Substitutions in a nanobody designed against a Kyrpidia XRE-family regulator

The target is an XRE-family transcriptional regulator from Kyrpidia, or possibly one domain of it: MTGLTRLEILRRARGWTQTDVSRMIGVSGGLISHIERRVRSSYPKLRRALSELYGVPEESLFDDLGMARLIDAEALRRLAG

The starting binder is a 119-residue nanobody: QVQLVESGGGLVQAGGSLRLSCAASGSISSLYSTGWYRQAPGKQRELVATIAFDGYANYADSVKGRFTISRDNAKNTVYLQMNSLKPEDTAVYYCRHSQQYGDDYDDYWGQGTQVTVSS

Predicted structure:
Amino acid sequence: MTGLTRLEILRRARGWTQTDVSRMIGVSGGLISHIERRVRSSYPKLRRALSELYGVPEESLFDDLGMARLIDAEALRRLAG
Amino acid sequence: QVQLVESGGGLVQAGGSLRLSCAASGSISSLYSTGWYRQAPGKQRELVATIAFDGYANYADSVKGRFTISRDNAKNTVYLQMNSLKPEDTAVYYCRHSQQYGDDYDDYWGQGTQVTVSS
């Protein structure tokens, strides 16, 4: 299994689809997918919105370049466990 | 460019009901979400409920079955009907309206309204 982003893990833990998230913060449906798949970097207001939505600090979700942080495969197997 | 006016908070006995309103005015985009977050003293602000431009509603697990969010499109007003209120619902409730227009994402917060549920 390739790595997943922390964003995807948090979203799945809440039982939300990517479309649900886009509707909760008022962005296009494709944007959440692109950010979670690391196809594009995030912008400041989006990082804040997702931080507020999930209730975690922005730096736990995004690196210094605004790309969604990956969770490693071993940590993922423990969570799926 | 969006103004939010909140109303409907107050003090209520446990088991009671309140209805919050959030009226939006100004330049509303076609891609938006309006709803409520709440913050109790010493706690992180948390999502309560949202309603999207297409009418899709989402709720925090802690309020499902007790709270209902709805929108009156003619008035650009979103309502949160809060039934079966519990002391743990005590918080400042903030209306939030967020929208995307082109490359811009705009995020607006109301002033907050206190909801206090006494036992």

Both chains are numbered sequentially, without an antibody numbering scheme. The starting site spans target D20, R23, M24 and I25 in one helix, K45, A49 and E52 in another, and loop residues W16, G26, V27, S28 and Y43. All three of the nanobody's binding loops (CDRs) take part, as does its framework.

Structures and binding outcomes here are computed, with no experimental affinity measurements behind them. Each mutant is built on the incumbent, the best design so far, and compared with it. Substitutions are always in the nanobody.

Mutant 1 is D54L/S98I. In CDR2, D54 forms a salt bridge with target R23, while S98 in CDR3 hydrogen-bonds to the backbone of target I25. The pair is predicted to diminish binding, and the starting design stays. No reliable binding geometry emerges, so new contacts are unknown. Hydrocarbon side chains can make neither polar interaction, and either loss could matter.

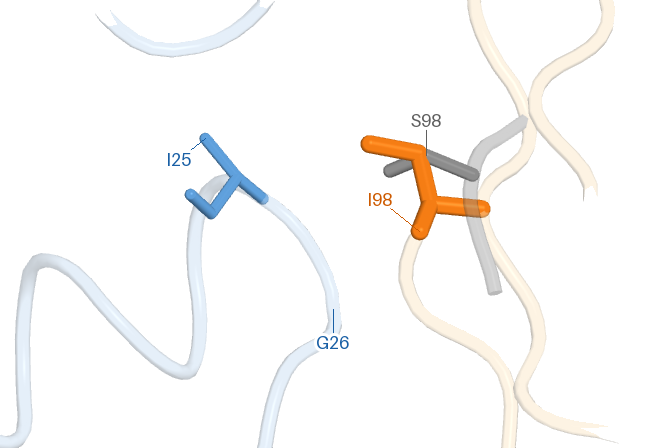
S98I overlaid on the incumbent's pose near target I25 and G26, with the old side chain gray, the new one orange and target residues blue. Here and below, any dashes link polar atoms that lie close in one sampled model; the text counts only contacts that most of the models share.

Mutant 2, Y32F/S33R, alters CDR1. Y32 only grazes target R23 and G26, whereas S33 hydrogen-bonds to the backbone of target R23 and M24 and lies against M24 and I25. Predicted affinity is lower, and both substitutions are dropped. The mutant's placement is uncertain, but arginine may be too long for serine's niche, and it brings positive charge near target R23.

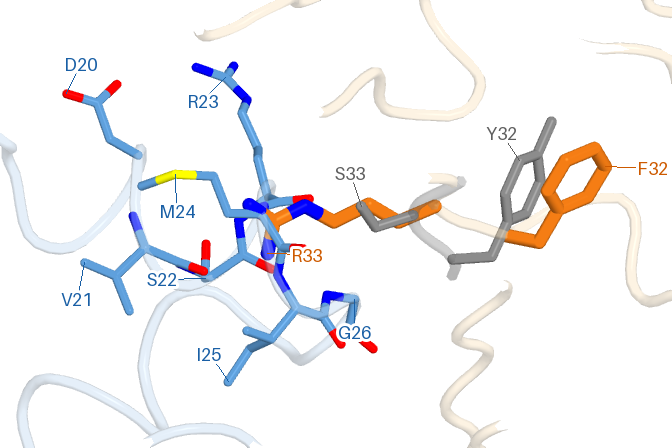
Y32F/S33R overlaid on the incumbent's pose near target R23, M24, I25 and G26.

Mutant 3 is L31Y/Y105S. L31 in CDR1 rests on target V27 and S28. Y105 in CDR3 contacts target I25, V27, Y43, K45 and A49, and hydrogen-bonds to the I25 backbone. The predicted effect is negative, so the incumbent stands. The complex cannot be modelled with confidence. Serine probably leaves the ring's broad footprint unfilled, though the bulkier residue at 31 could also contribute.

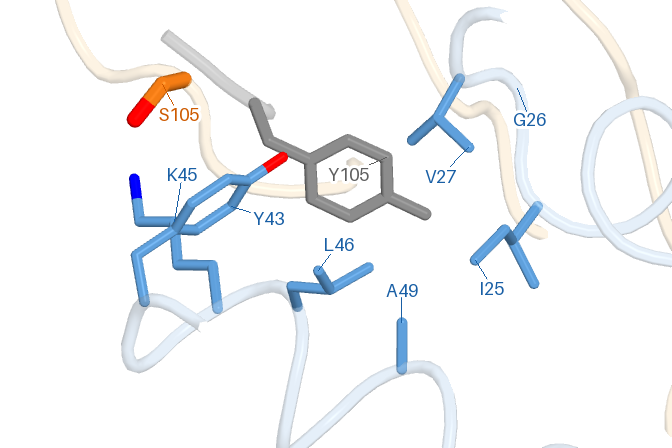
Y105S overlaid on the incumbent's pose among target I25, V27, Y43, K45 and A49.

Mutant 4, D54E/Y56R, changes two CDR2 residues. D54 pairs with target R23, and Y56 lies against target D20 and R23, hydrogen-bonding to D20. This is predicted to destabilize the complex and is set aside. No dependable arrangement is found. Both new charges look complementary to the target, but a salt bridge also needs suitable geometry, which glutamate's extra carbon may upset.

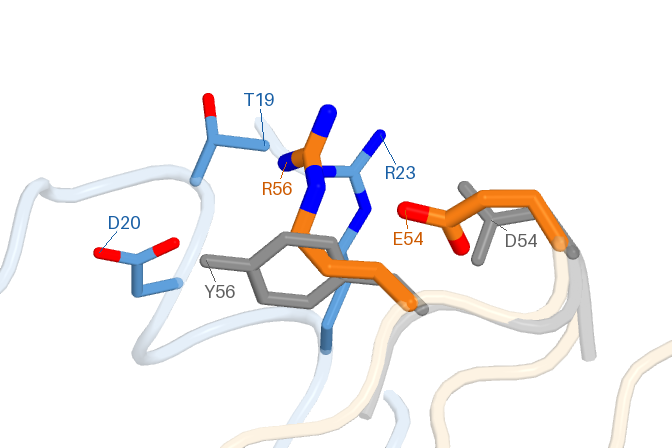
D54E/Y56R overlaid on the incumbent's pose near target D20 and R23.

Mutant 5 is T50L/D54N, again in CDR2. T50 touches target M24, and D54 supplies the charge opposite target R23. Predicted affinity falls, leaving the incumbent in place. How the mutant would dock is unclear. Asparagine keeps aspartate's size but cannot form a salt bridge, and leucine may crowd the methionine.

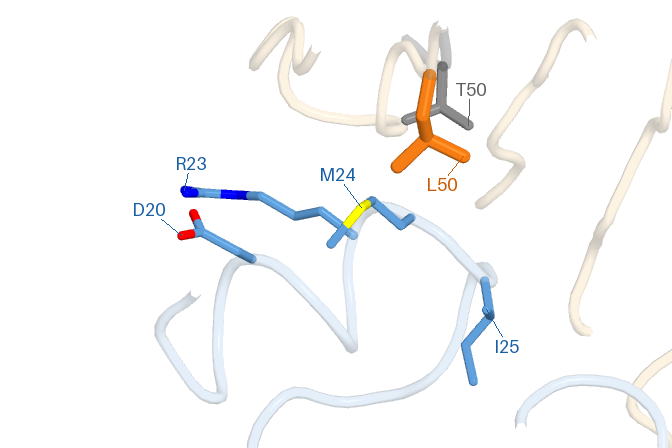
T50L overlaid on the incumbent's pose near target R23 and M24.

Mutant 6, S98H/Y105F, replaces two CDR3 residues that hydrogen-bond to the target I25 backbone, with Y105 also covering the patch around target V27. The substitutions are predicted to diminish binding, and neither is kept. No trustworthy structure results. Phenylalanine preserves the ring without its hydroxyl, while histidine may be too bulky for serine's close approach to the backbone.

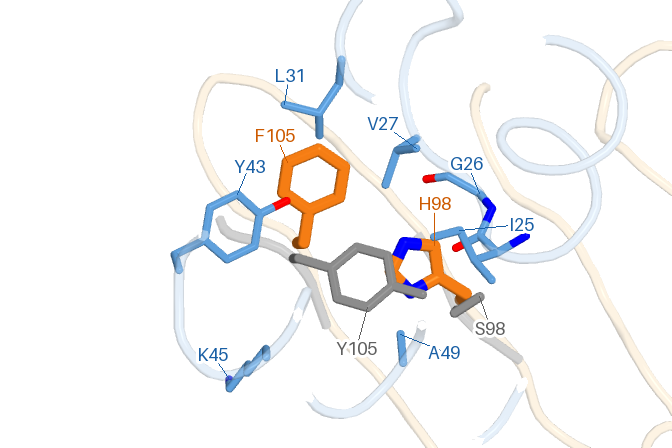
S98H/Y105F overlaid on the incumbent's pose near target I25, V27, Y43 and K45.

Mutant 7 is Q99R/Q100D, in CDR3. Q99 only brushes target G26. Q100 makes a backbone-to-backbone hydrogen bond with G26, rests on target V27 and hydrogen-bonds to the target S28 backbone. The predicted effect is negative, and the incumbent remains. The docking is unresolved, but two new charges may be poorly accommodated beside this uncharged target loop.

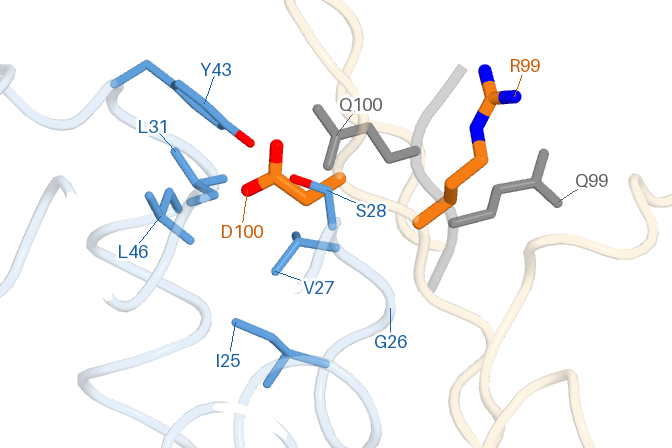
Q99R/Q100D overlaid on the incumbent's pose along target G26, V27 and S28.

Mutant 8, S33I/S98P, replaces the serines that hydrogen-bond to the target backbone, S33 at R23 and M24 and S98 at I25. Predicted affinity is lower, so both serines stay. The model settles on no clear binding mode. Neither replacement offers a hydroxyl, and proline may also distort CDR3.

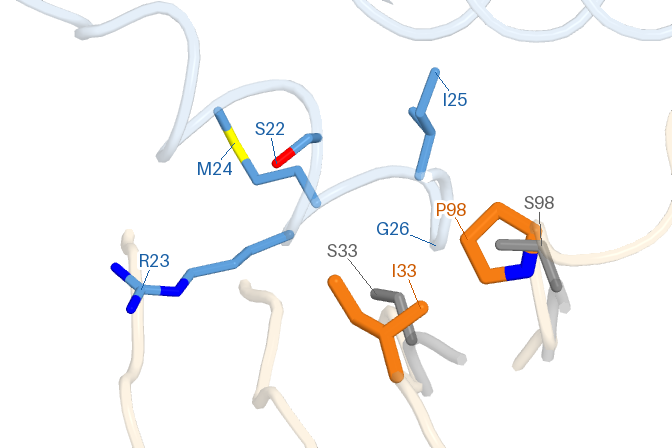
S33I/S98P overlaid on the incumbent's pose beside target R23, M24 and I25.

Mutant 9 is Y56V/Y105N. Y56 lies over target D20 and R23, and Y105 over the patch including target I25, V27 and Y43. The pair is predicted to destabilize the complex and is discarded. New contacts cannot be assigned reliably. Shrinking both rings probably sacrifices contact area, and polar asparagine seems a poor match for the largely nonpolar surface facing 105.

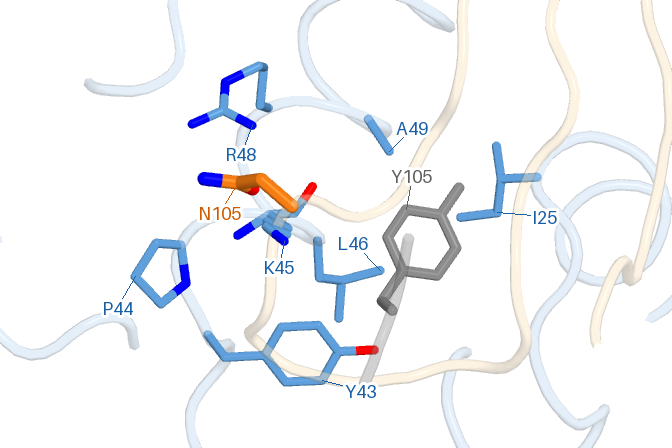
Y105N overlaid on the incumbent's pose near target I25, Y43, K45 and A49.

Mutant 10, Y56R/Y105F, revisits the same tyrosines, which hydrogen-bond to target D20 and the target I25 backbone, respectively. The combination is predicted to diminish binding, and the starting design is retained. Its orientation is again uncertain. Giving up both hydrogen bonds together may be costly, but this does not show how either substitution behaves alone.

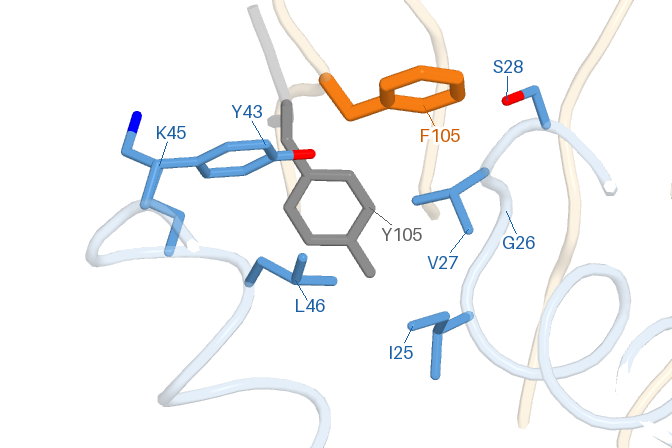
Y105F overlaid on the incumbent's pose near target I25, V27, Y43 and K45.

Mutant 11 is S33Y/Y105F. S33 sits close against target M24 and I25, and Y105 also touches I25, along with the surface extending to target A49. The predicted effect is negative, and neither substitution carries forward. No convincing complex is obtained. Tyrosine is the third larger residue tried at 33 in an unfavorable pair, suggesting that space there is limited.

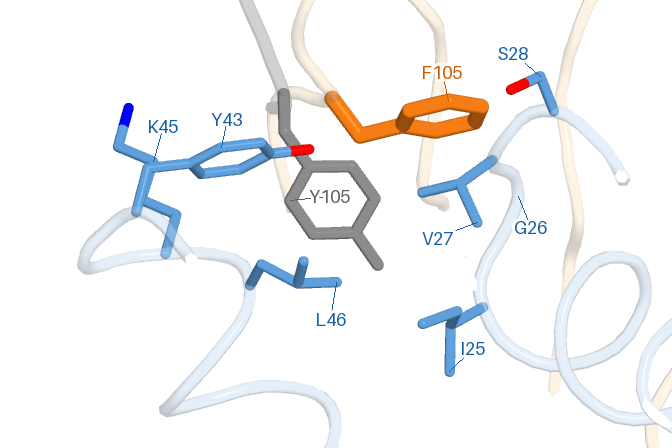
Y105F overlaid on the incumbent's pose beside target I25, G26, V27 and Y43.

Mutant 12 is A52V/D106N. A52 in CDR2 touches target R23, and D106 in CDR3 forms a salt bridge with target K45. Predicted affinity drops, so the incumbent is unchanged. The binding geometry is too uncertain to interpret. Removing the charge opposite K45 is a plausible cause, though the effect of valine cannot be separated from it.

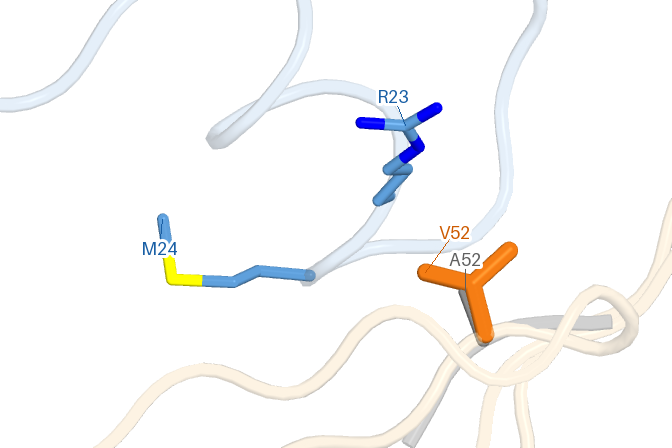
A52V overlaid on the incumbent's pose near target R23 and M24.

Mutant 13 is F53S/Y105F. F53 in CDR2 has no persistent target contact, while Y105 combines broad packing with its hydrogen bond to target I25. The pair is predicted to boost binding greatly and becomes the incumbent. F105 gives up that hydrogen bond and nestles against target V27, Y43, K45, L46 and A49, with L46 a new partner. Framework Y37 gains contact with target L53, while nanobody S53 makes no steady contact. A nonpolar ring plausibly suits this patch, yet Y105F also appeared in three unfavorable mutants. Its companions there may have masked a benefit, or F53S may help indirectly; the contacts do not settle this.

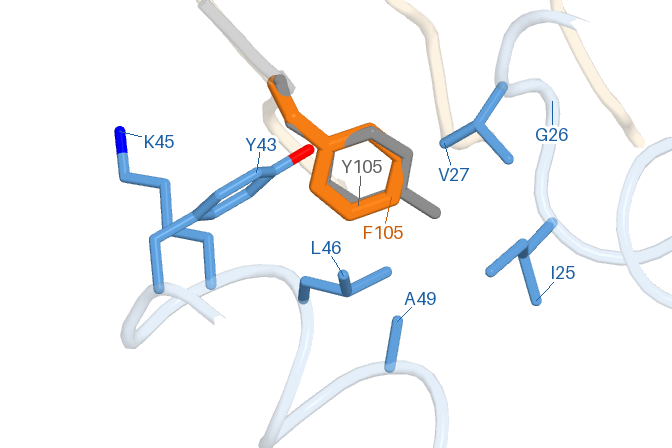
Y105F among target V27, Y43, K45, L46 and A49.

Mutant 14 is N58F/D107E. N58 in CDR2 touches target M24, and D107 in CDR3 has no lasting partner on the target. Predicted affinity is higher, and both substitutions join the incumbent. F58 spreads over target D20, R23 and M24. E107 forms a salt bridge with target R48, although it also approaches the like-charged target E52. In the framework, Q44 gains a hydrogen bond to target S51, R45 now packs against target E52, and L47 forms a backbone-to-backbone hydrogen bond with that glutamate. Meanwhile nanobody L31 loses contact with target G26 and V27, and S33 with target I25. The ring's larger surface and glutamate's longer reach could each help.

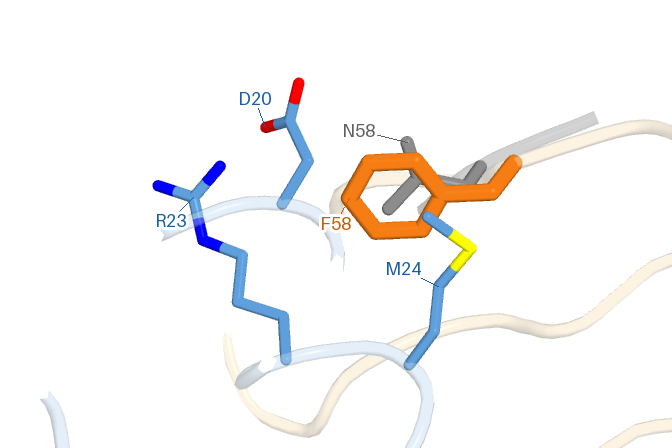
N58F against target D20, R23 and M24.

Mutant 15 is F58L/F105S. F58 covers target D20, R23 and M24. F105 now contacts target I25, V27, Y43, K45, L46 and A49, and its backbone hydrogen-bonds to K45. The predicted effect is strongly negative, so mutant 14 remains the incumbent. No credible docking is found. As in mutant 3, serine probably leaves the patch at 105 uncovered, and leucine at 58 may add to the loss.

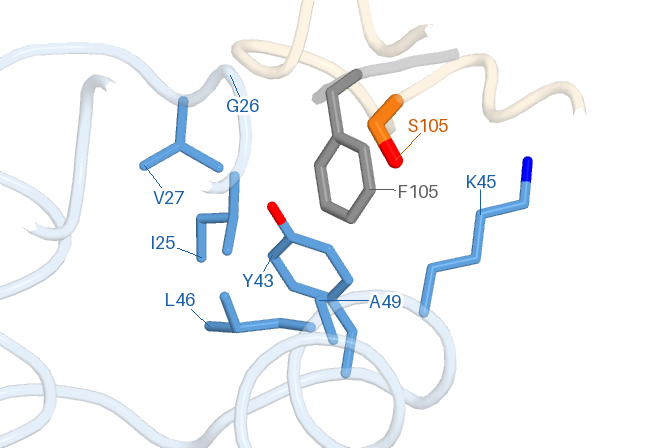
F105S overlaid on the incumbent's pose among target I25, V27, Y43, K45, L46 and A49.

Mutant 16 is A52T/Y56R, in CDR2. A52 rests on target R23, which Y56 now only skims. The pair is predicted to stabilize the complex, and both substitutions are kept. T52 contacts target R23 and M24, and R56 forms a salt bridge with target D20. F58 trades target R23 for W16, F105 trades target L46 for G26, and framework R45 comes near the like-charged target R48. Added packing and charge pairing could both contribute. Y56R appeared in unfavorable mutants 4 and 10, but there it had different companions and replaced a tyrosine still bonded to D20, so it may cost less here.

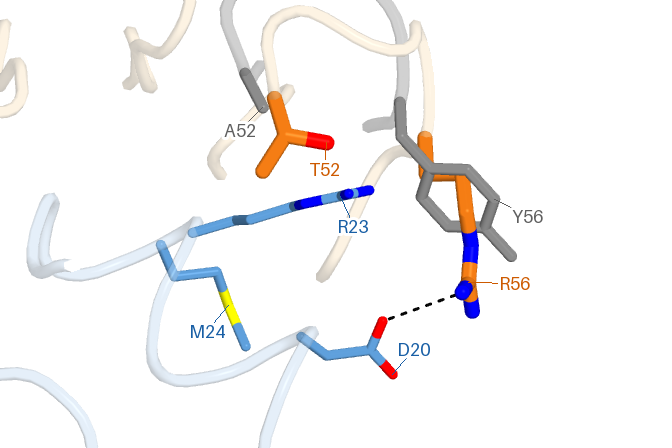
A52T/Y56R beside target D20, R23 and M24.

The best design overall is mutant 16, carrying A52T/F53S/Y56R/N58F/Y105F/D107E. It has a confidently modelled interface and far higher predicted affinity than the start. Its sequence is: QVQLVESGGGLVQAGGSLRLSCAASGSISSLYSTGWYRQAPGKQRELVATITSDGRAFYADSVKGRFTISRDNAKNTVYLQMNSLKPEDTAVYYCRHSQQYGDDFDEYWGQGTQVTVSS

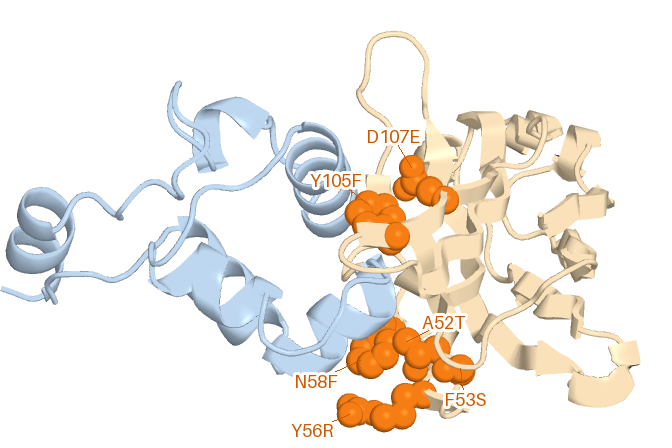
The final complex, with the target pale blue, the nanobody pale orange and side chains that differ from the start shown as orange spheres.

Because every mutant changes two residues, what this target wants must be inferred from pairs and contacts. The predictions favor an aromatic ring at nanobody 105, against target I25, G26, V27 and K45, and another at 58, over target W16, D20 and M24. Threonines at 50 and 52 add compact packing around target M24, and framework L47 covers target W16 and L53.

They also favor complementary charges around this packing: nanobody D54 with target R23, R56 with target D20, R45 with target E52, D104 with target K45 and E107 with target R48. The exposed target backbone at M24 and I25 takes hydrogen bonds, supplied in the final design by nanobody R96 and S98.

The predictions argue against enlarging nanobody S33 or S98, replacing D54, or putting a small polar residue at 105, since every mutant that does so has lower predicted affinity. A substitution from an unfavorable pair can still merit another try with a different companion, as Y105F and Y56R illustrate.